The target is the formylmethanofuran dehydrogenase subunit E domain-containing protein from Bacillota.

Target sequence: MINNELWKKCAEHHGHECPGLAIGYRASLYAAELLGVEPSPGSGVSCVAETDKCPVDAVRVIFGCTEQNGKLSFDLTGEMALTFTAPGGKSVRLELTDLGHDLPKAEKFTLFHEAPTEDMFKVS

Starting minibinder sequence: MVSIKYLRDMHRRAIRYYREARESEEIPDEIRRELLRIFLEGIRILERWIEKVERGEEVDEEEVERVVDRILKAKNILYQFIGDY

The predicted pose of the binder on its target:
Amino acid sequence: MINNELWKKCAEHHGHECPGLAIGYRASLYAAELLGVEPSPGSGVSCVAETDKCPVDAVRVIFGCTEQNGKLSFDLTGEMALTFTAPGGKSVRLELTDLGHDLPKAEKFTLFHEAPTEDMFKVS
Amino acid sequence: MVSIKYLRDMHRRAIRYYREARESEEIPDEIRRELLRIFLEGIRILERWIEKVERGEEVDEEEVERVVDRILKAKNILYQFIGDY
Repeated sequence: MINNELWKKCAEHHGHECPGLAIGYRASLYAAELLGVEPSPGSGVSCVAETDKCPVDAVRVIFGCTEQNGKLSFDLTGEMALTFTAPGGKSVRLELTDLGHDLPKAEKFTLFHEAPTEDMFKVS
Repeated sequence: MVSIKYLRDMHRRAIRYYREARESEEIPDEIRRELLRIFLEGIRILERWIEKVERGEEVDEEEVERVVDRILKAKNILYQFIGDY
């Protein structure tokens, strides 16, 4: 479990554990990998979120993105999608697939922590 | 410096959260009452701050952070009950 401590920080900030927080957690780690940056507040990453729900708290914790520091903004289309931009302008949009959509929340939670990342997100 | 756009965006979101809390059948009554109280208090404070900034007055950034944090924590509880994820 490479990032168990990081997950706990996300959950402490959020106030509970849920599938939506797991989505943001996994998306943030994947974005860091794709952009070649550390998953940390010092990485200079900014994010445009298409949702204002639970995934966003993981982005706040992992990358330090906030509306007040200008690193988090919203384009609320209603899609479960996050666009991350690294210093230098490289950008990736991660949109949740329909994986597990009809499952109960407890089963979604386990699935989103364990599924292959490429099954969870459409990358563009 | 707290921007008027930020206050207006947060105000619009808080109104949506309030409406969702009021209309849901999935929230225990005690929790619903508390969420509605928190959202309504936040909405009223945001309205006062929007008026102040429209007049060219400043608002305290630390107070804004505390109020927004309270609203967002209540939102997290709301979506614990009614969210799909």

All structures and binding effects described here are computed, and experiments would be needed to confirm them.

The first trial combines p.Arg13Asp and p.Gln80Thr. In helix 1 of the binder, Arg13 forms salt bridges with target Asp52 and Glu67 and packs against Phe74, close to the like-charged Arg60. In helix 3, Gln80 rests on target His16, and its backbone hydrogen-bonds to Lys105. It would seem that the pair leaves predicted affinity far lower than that of the starting design, which remains the baseline. The variant cannot be placed reliably on the target. An aspartate facing two carboxylates is a plausible cause, although the threonine may contribute.

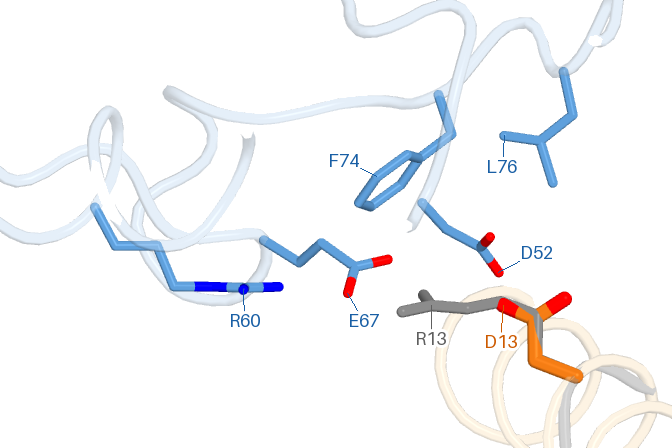
The p.Arg13Asp mutation, overlaid on the earlier design's pose near target Asp52, Arg60, Glu67 and Phe74, with the old side chain gray, the new one orange and target residues blue. In every panel, a dashed line is a polar contact in that particular model; only those that persist from model to model count as bonds in the text.

Trial 2 introduces p.Tyr6Leu, p.Glu61Lys and p.Leu72Met. Binder Tyr6, in helix 1, lies against target Glu67 and Gln68, while in helix 3 Glu61 grazes target Gln68 and Leu72 grazes Arg60. Given these mutations, binding is expected to be greatly diminished, and the baseline is kept. No dependable binding mode emerges, so the effects of the lost ring, the reversed charge and the more flexible methionine cannot be separated here.

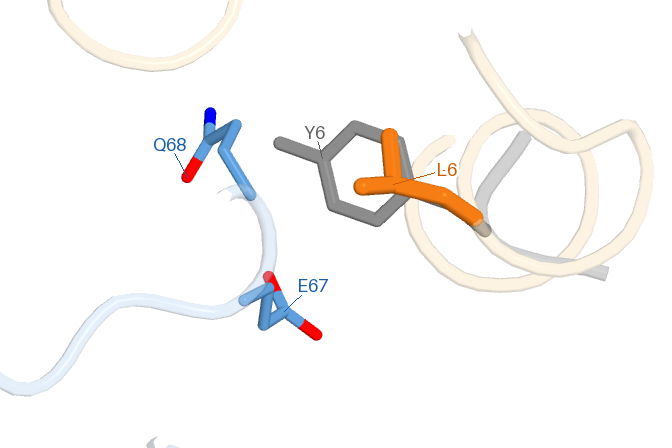
The p.Tyr6Leu mutation beside target Glu67 and Gln68.

Trial 3 tests p.Tyr17Arg, in helix 1, where the tyrosine both hydrogen-bonds to and packs against target Asp52. The binder bearing this mutation is predicted to engage the target less tightly than the baseline does, and it is set aside. Arg17 forms a salt bridge with Asp52, but binder Arg13 loses its own bridge to that residue and its packing on target Phe74. The arginines may compete for one carboxylate, so that the new ion pair comes at the cost of existing contacts.

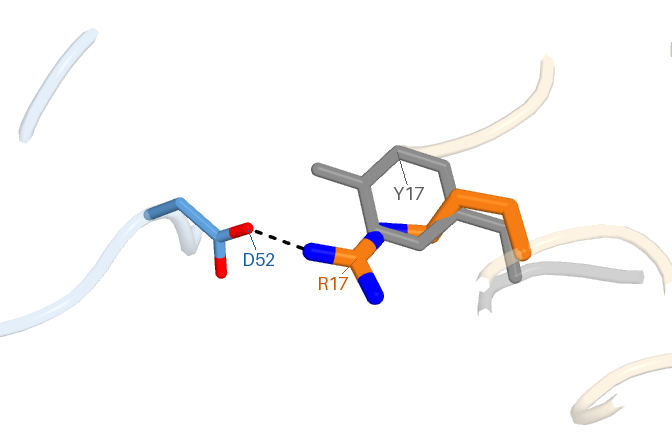
The p.Tyr17Arg mutation beside target Asp52.

Trial 4 pairs p.Arg13Gly with p.Glu65Ile. The first removes the side chain that reaches target Asp52, Glu67 and Phe74, and the second replaces a helix 3 glutamate lying against target Gln68. It seems that the pair, when placed in the baseline, is highly unfavorable to predicted binding, and it is not retained. The complex has no well-defined arrangement. Glycine offers neither charge nor packing surface and tends to destabilize helices, which could account for the result, but its effect is not isolated.

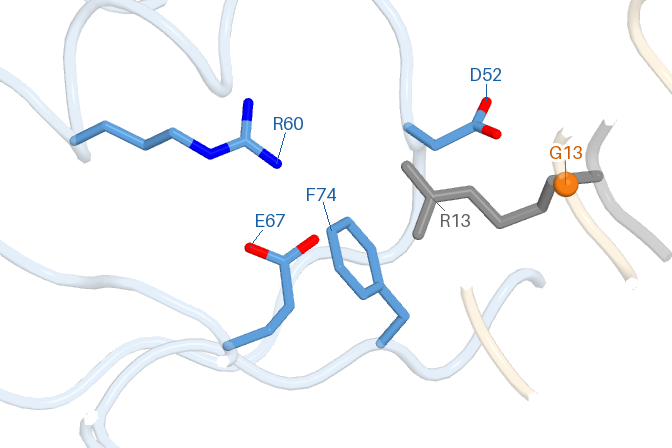
The p.Arg13Gly mutation with target Asp52, Arg60, Glu67 and Phe74.

Trial 5 combines p.Tyr17Asp, p.Gln80His and p.Tyr85Glu. Binder Tyr17 contacts target Asp52, and Gln80 contacts His16 and Lys105. Tyr85, which ends the binder's C-terminal loop, nestles among target Pro19, Ile23, Met80, Leu96, Lys108 and Phe112. The triple variant shows much poorer computed binding, so the baseline stands. Its position on the target is uncertain. Two liabilities are likely: Asp17 would face another aspartate, and Glu85 would bring a charge into a largely hydrophobic pocket.

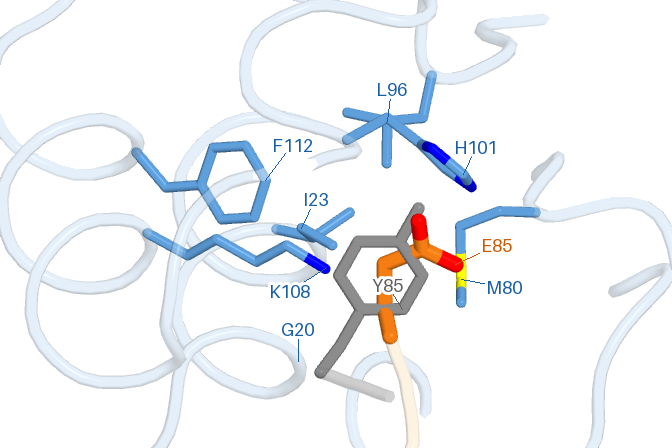
The p.Tyr85Glu mutation among target Ile23, Met80, Leu96, Lys108 and Phe112.

Trial 6 introduces p.Asp9Ser, p.Ala14Thr and p.Asp84Pro. Binder Asp9 and Ala14, in helix 1, have no persistent target contact, whereas the backbone of loop residue Asp84 hydrogen-bonds to target Lys108. It would seem that these mutations leave predicted affinity higher, and all three enter the baseline. Ser9 brushes target Glu67, Thr14 stays out of contact, and Pro84 packs against target Lys53 in place of the Lys108 bond. Binder Arg13 trades its Asp52 salt bridge for packing, and Gln80 loses its backbone bond to Lys105. Proline may stiffen the loop, and serine may ease repulsion near Glu67, but no single mutation can be credited.

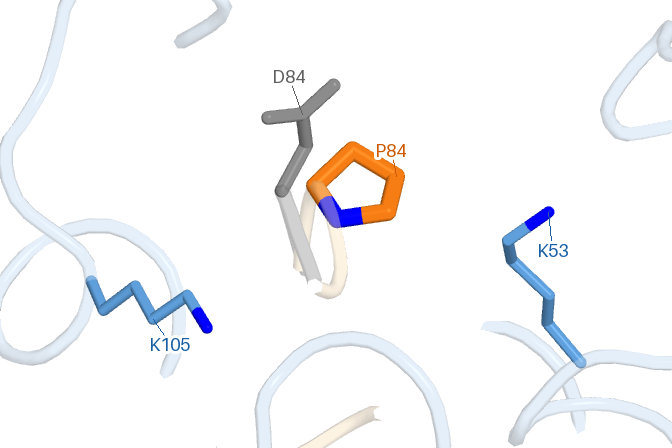
The p.Asp84Pro mutation with target Lys53 and Lys105.

Trial 7 tests p.Asn76Glu. This helix 3 asparagine packs against target His14 and hydrogen-bonds to its backbone, its side chain and Asp57. Given this mutation, the model expects sharply diminished binding, and the asparagine stays. No reliable complex is obtained. Glutamate is longer, lacks the amide's hydrogen-bond donor and would set a negative charge near Asp57, any of which could disrupt this polar network.

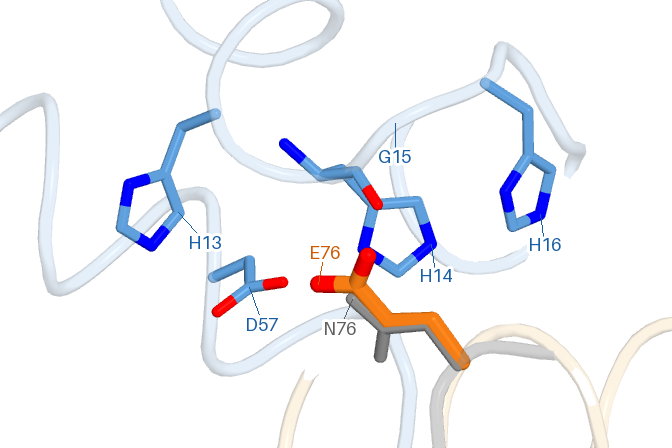
The p.Asn76Glu mutation, overlaid on the earlier design's pose near target His14, His16 and Asp57.

Trial 8 makes p.Met10Leu, at a helix 1 position that only skims target Glu67. The binder bearing leucine is predicted to engage the target about as tightly as the baseline does, and methionine is kept. Leu10 has no lasting target contact. The original contact probably contributes little, and both side chains are hydrophobic and well suited to a helix.

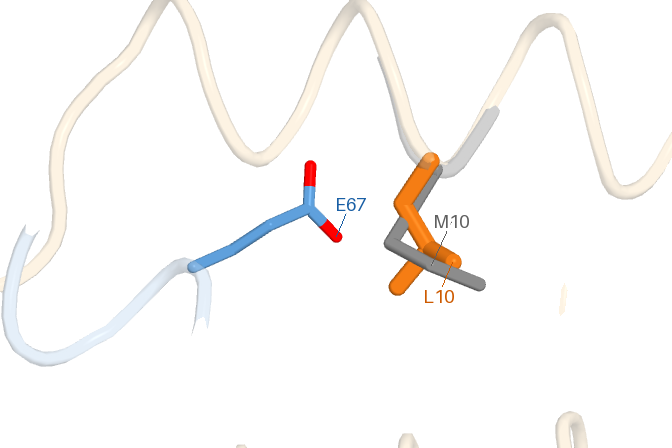
The p.Met10Leu mutation near target Glu67.

Trial 9 combines p.Glu65Arg, p.Gln80Glu and p.Pro84Ser. In the baseline, Glu65 lightly touches target Gln68, Gln80 lies on His16, and Pro84 lies on Lys53. It seems that this set is unfavorable to modelled binding, and it is dropped. Arg65 packs against Gln68, Glu80 keeps the His16 contact, and Ser84 recovers the backbone bond to target Lys108 while giving up Lys53. Losing proline's rigidity and packing may outweigh that bond, although the two charge changes could also be responsible.

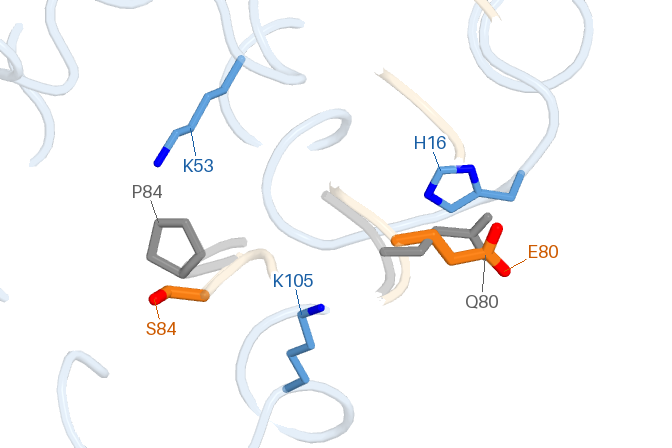
The p.Pro84Ser and p.Gln80Glu mutations with target His16, Lys53 and Lys105.

Trial 10 tests p.Tyr17Phe, which removes the hydroxyl from the ring that packs on and hydrogen-bonds to target Asp52. The variant shows far poorer predicted binding, and tyrosine is retained. Phe17 still lies against Asp52, but the hydrogen bond is gone, and binder Pro84 no longer packs on target Lys53. Together with p.Tyr17Arg, this suggests that the site favors a ring and a hydrogen-bond donor in the same side chain.

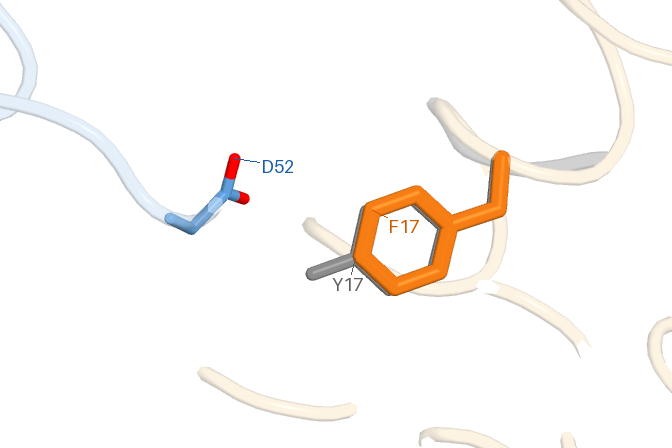
The p.Tyr17Phe mutation beside target Asp52.

Trial 11 pairs p.Tyr6Asn with p.Ser9Tyr in helix 1. Binder Tyr6 covers target Glu67 and Gln68, and Ser9 just reaches Glu67. It would seem that the pair leaves expected affinity much lower, so neither is adopted. The variant finds no convincing placement. Asparagine may be too short to preserve the packing at position 6, or a bulky ring at position 9 may crowd the interface.

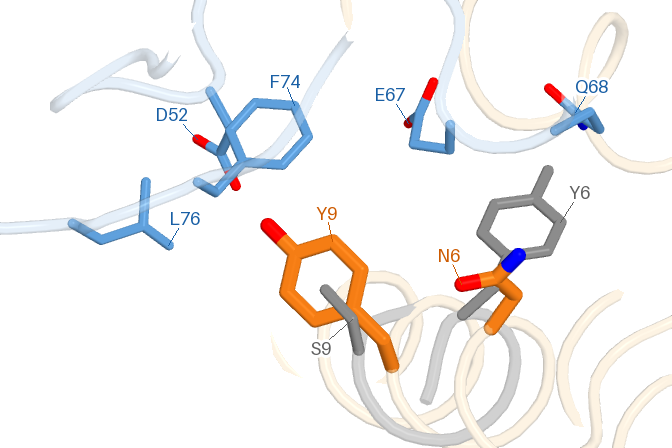
The p.Ser9Tyr and p.Tyr6Asn mutations with target Asp52, Glu67, Gln68, Phe74 and Leu76.

Trial 12 makes p.Arg16Tyr, replacing a helix 1 arginine that forms a salt bridge with target Asp52. Given this mutation, predicted binding is greatly diminished, and the baseline is unchanged. The binding mode becomes uncertain. Tyrosine cannot supply the positive charge, and because this is the only mutation, the result suggests that the ion pair is important, though the ring may also fit poorly.

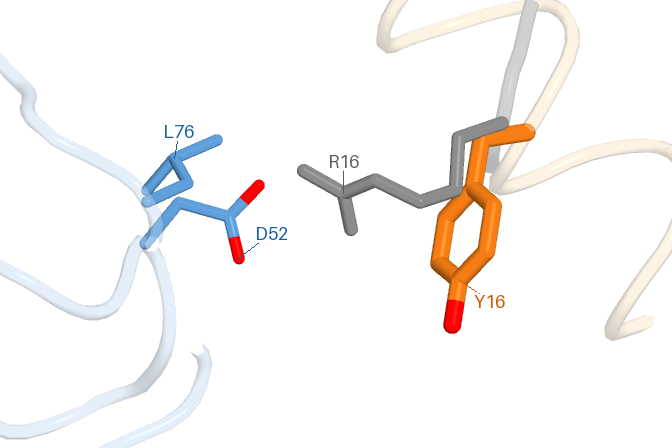
The p.Arg16Tyr mutation with target Asp52 and Leu76.

Trial 13 tests p.Asn76Gln, lengthening by one methylene the side chain that bonds to target His14 and Asp57. The binder bearing it is predicted to engage the target far less tightly than the baseline does, and it is discarded. No trustworthy arrangement is found. Glutamine keeps the neutral amide, so charge alone is unlikely to explain the earlier glutamate result. Both substitutions are consistent with a site that needs the shorter reach of asparagine.

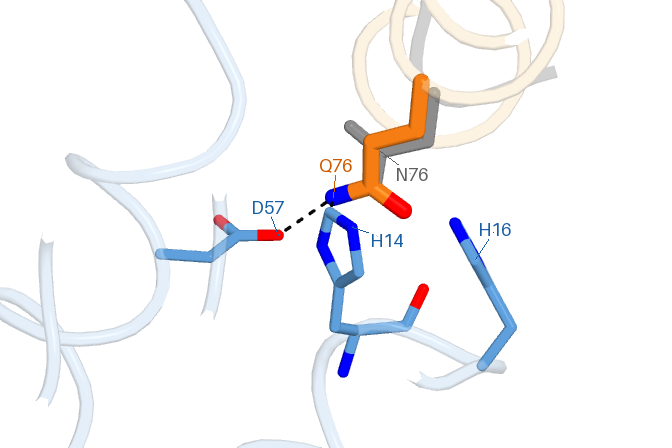
The p.Asn76Gln mutation with target His14, His16 and Asp57.

Trial 14 combines p.Tyr79His and p.Tyr85Phe. Binder Tyr79, in helix 3, packs against target Lys53, and Tyr85 occupies the hydrophobic pocket. It seems that the pair, when placed in the baseline, is strongly unfavorable to computed binding, and both tyrosines remain. His79 still meets Lys53. Phe85 keeps target Pro19, Ile23, Met80, Leu96 and Phe112, loses Lys108 and gains a backbone bond to Lys105. Binder Gly83 loses its own bond to Lys105, and Arg13 loses packing on target Leu76. The smaller ring at 79 or the missing hydroxyl at 85 may matter, but these modest shifts do not clearly explain so large a loss.

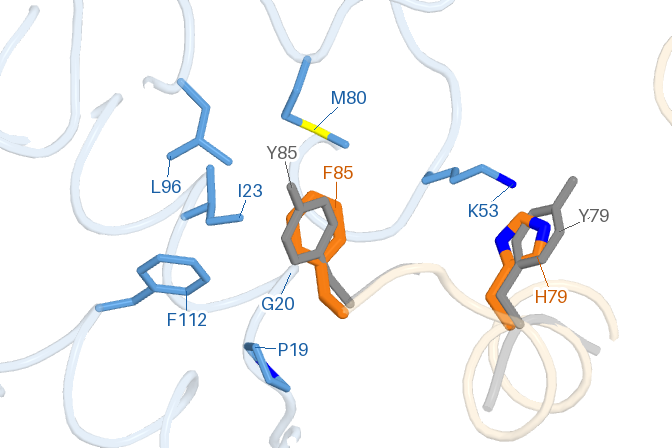
The p.Tyr85Phe and p.Tyr79His mutations with target Pro19, Ile23, Lys53, Met80, Leu96 and Phe112.

Trial 15 introduces p.Ser9Lys, p.Arg13Met and p.Tyr17Lys along helix 1. Ser9 grazes target Glu67. Arg13 forms a salt bridge with Glu67 and packs on Asp52, Phe74 and Leu76, and Tyr17 bonds to Asp52. This variant shows much poorer predicted binding and is not carried forward. It cannot be positioned with confidence. Methionine cannot preserve the salt bridge, nor lysine the aromatic packing, and adding positive charge at positions 9 and 17 apparently does not compensate.

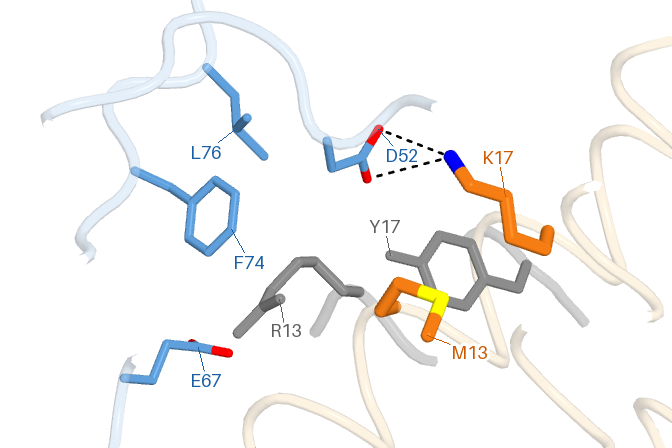
The p.Arg13Met and p.Tyr17Lys mutations with target Asp52, Glu67, Phe74 and Leu76.

Trial 16 tests p.Leu72Met alone, at the helix 3 position that lightly touches target Arg60. It would seem that this mutation leaves predicted affinity far lower, and leucine is kept. Met72 makes the same faint contact, so the contacts do not explain the loss. The branched leucine may help to hold the binder's helices in place. This mutation could also account for much of the loss in trial 2.

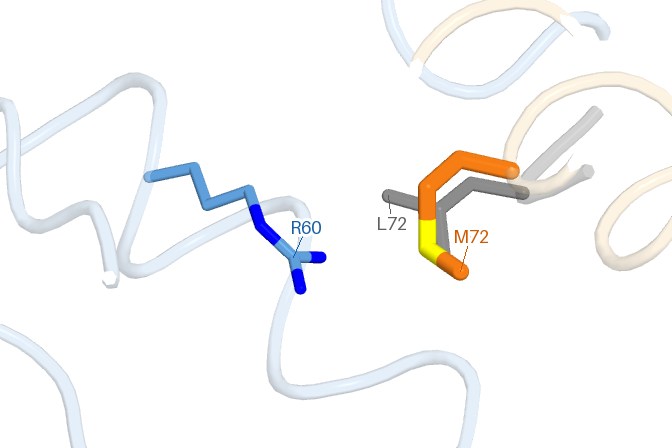
The p.Leu72Met mutation near target Arg60.

Trial 17 pairs p.Asn76Ile with p.Tyr79Lys in helix 3. Asn76 bonds to target His14 and Asp57, and Tyr79 rests on Lys53. Given both mutations, binding is expected to be severely diminished, and the baseline holds. No credible binding mode results. Isoleucine has no side-chain group for hydrogen bonding, and Lys79 would face another lysine, so either could be responsible.

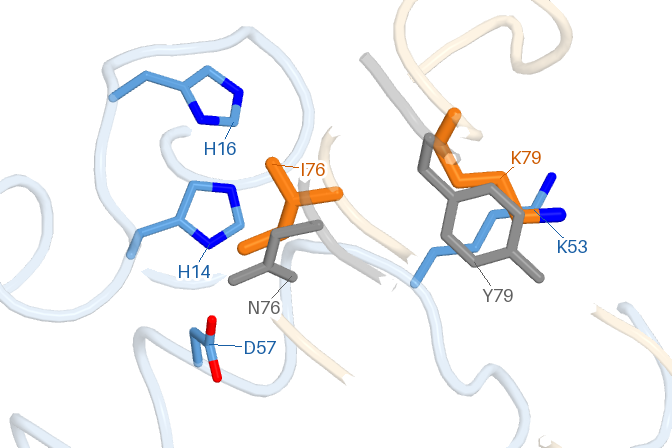
The p.Asn76Ile and p.Tyr79Lys mutations with target His14, His16, Lys53 and Asp57.

Trial 18 combines p.Tyr6Met and p.Gln80Lys. Binder Tyr6 packs on target Glu67 and Gln68, and Gln80 on His16. The binder bearing both is predicted to engage the target more tightly than the baseline does, and it becomes the new baseline. Met6 and Lys80 preserve those packing contacts. Binder Glu61 gains a backbone hydrogen bond to target Gln68, while Lys75 loses its bond to the backbone of target Asp52. Long, flexible side chains may adapt well to these surfaces, but the contacts do not reveal which mutation supplies the gain.

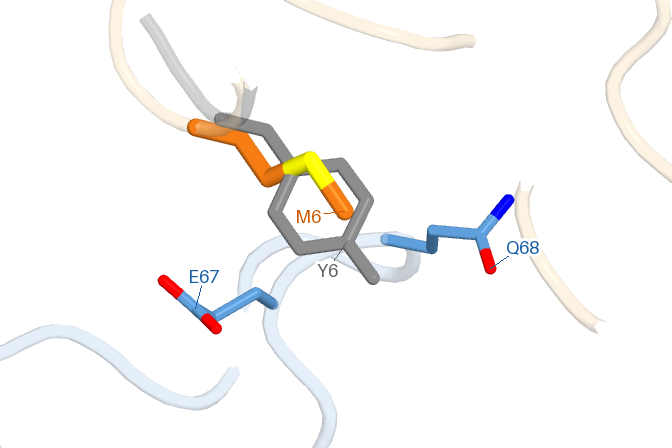
The p.Tyr6Met mutation beside target Glu67 and Gln68.

Trial 19 makes p.Gly83Asp in the C-terminal loop, where the glycine backbone hydrogen-bonds to target Lys105. It seems that this mutation is favorable to predicted binding, and it joins the baseline. Asp83 keeps the backbone bond and adds a salt bridge with target Lys53. Binder Lys75 regains its bond to the Asp52 backbone and no longer lies close to the like-charged target Arg60, and the Lys80 backbone bonds to Lys105. The contacts of binder Met6 and Glu61 with target Gln68 are lost. The gain probably comes from placing a carboxylate beside a lysine-rich surface without sacrificing the loop's existing bond.

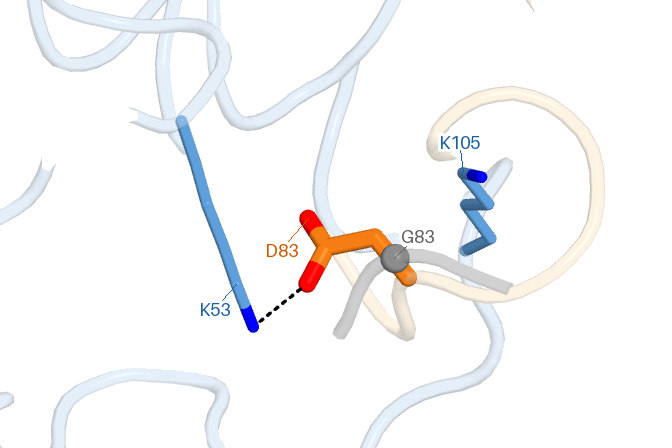
The p.Gly83Asp mutation with target Lys53 and Lys105.

The best design overall carries p.Tyr6Met, p.Asp9Ser, p.Ala14Thr, p.Gln80Lys, p.Gly83Asp and p.Asp84Pro. It is predicted to bind far better than the starting design, with a confidently modelled interface.

Final sequence: MVSIKMLRSMHRRTIRYYREARESEEIPDEIRRELLRIFLEGIRILERWIEKVERGEEVDEEEVERVVDRILKAKNILYKFIDPY

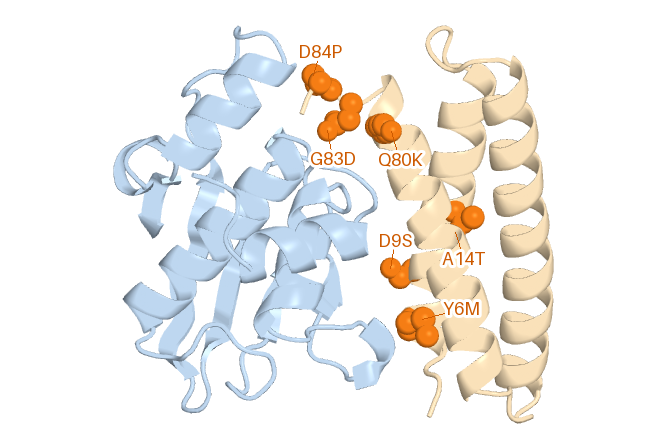
The whole final complex, with the target pale blue, the binder pale orange and side chains that differ from the start shown as orange spheres.

For this target, the predictions favor a binder that meets the acidic patch of Asp52 and Glu67 with Arg13, Arg16 and Tyr17 in helix 1, combining positive charge, packing and a hydroxyl donor. In helix 3, they favor the short amide of Asn76 against target His14 and Asp57, supported by Lys75 at the Asp52 backbone, Tyr79 on Lys53 and leucine at position 72. In the loop, they favor an acidic residue at 83 for target Lys53, and Tyr85 in the pocket formed by target Ile23, Met80, Leu96, Lys108 and Phe112, where in the final design it also hydrogen-bonds to His101. Binder Met6, Ser9, Thr14, Lys80 and Pro84 are supported only in combination, and position 10 accepts either methionine or leucine.

The predictions argue most directly against lengthening binder Asn76, removing the hydroxyl or ring of Tyr17, replacing Arg16 with tyrosine, and exchanging Leu72 for methionine. Combined mutations also caution against losing Arg13, setting like charges opposite target Asp52 or Lys53, and placing a charged side chain in the hydrophobic pocket.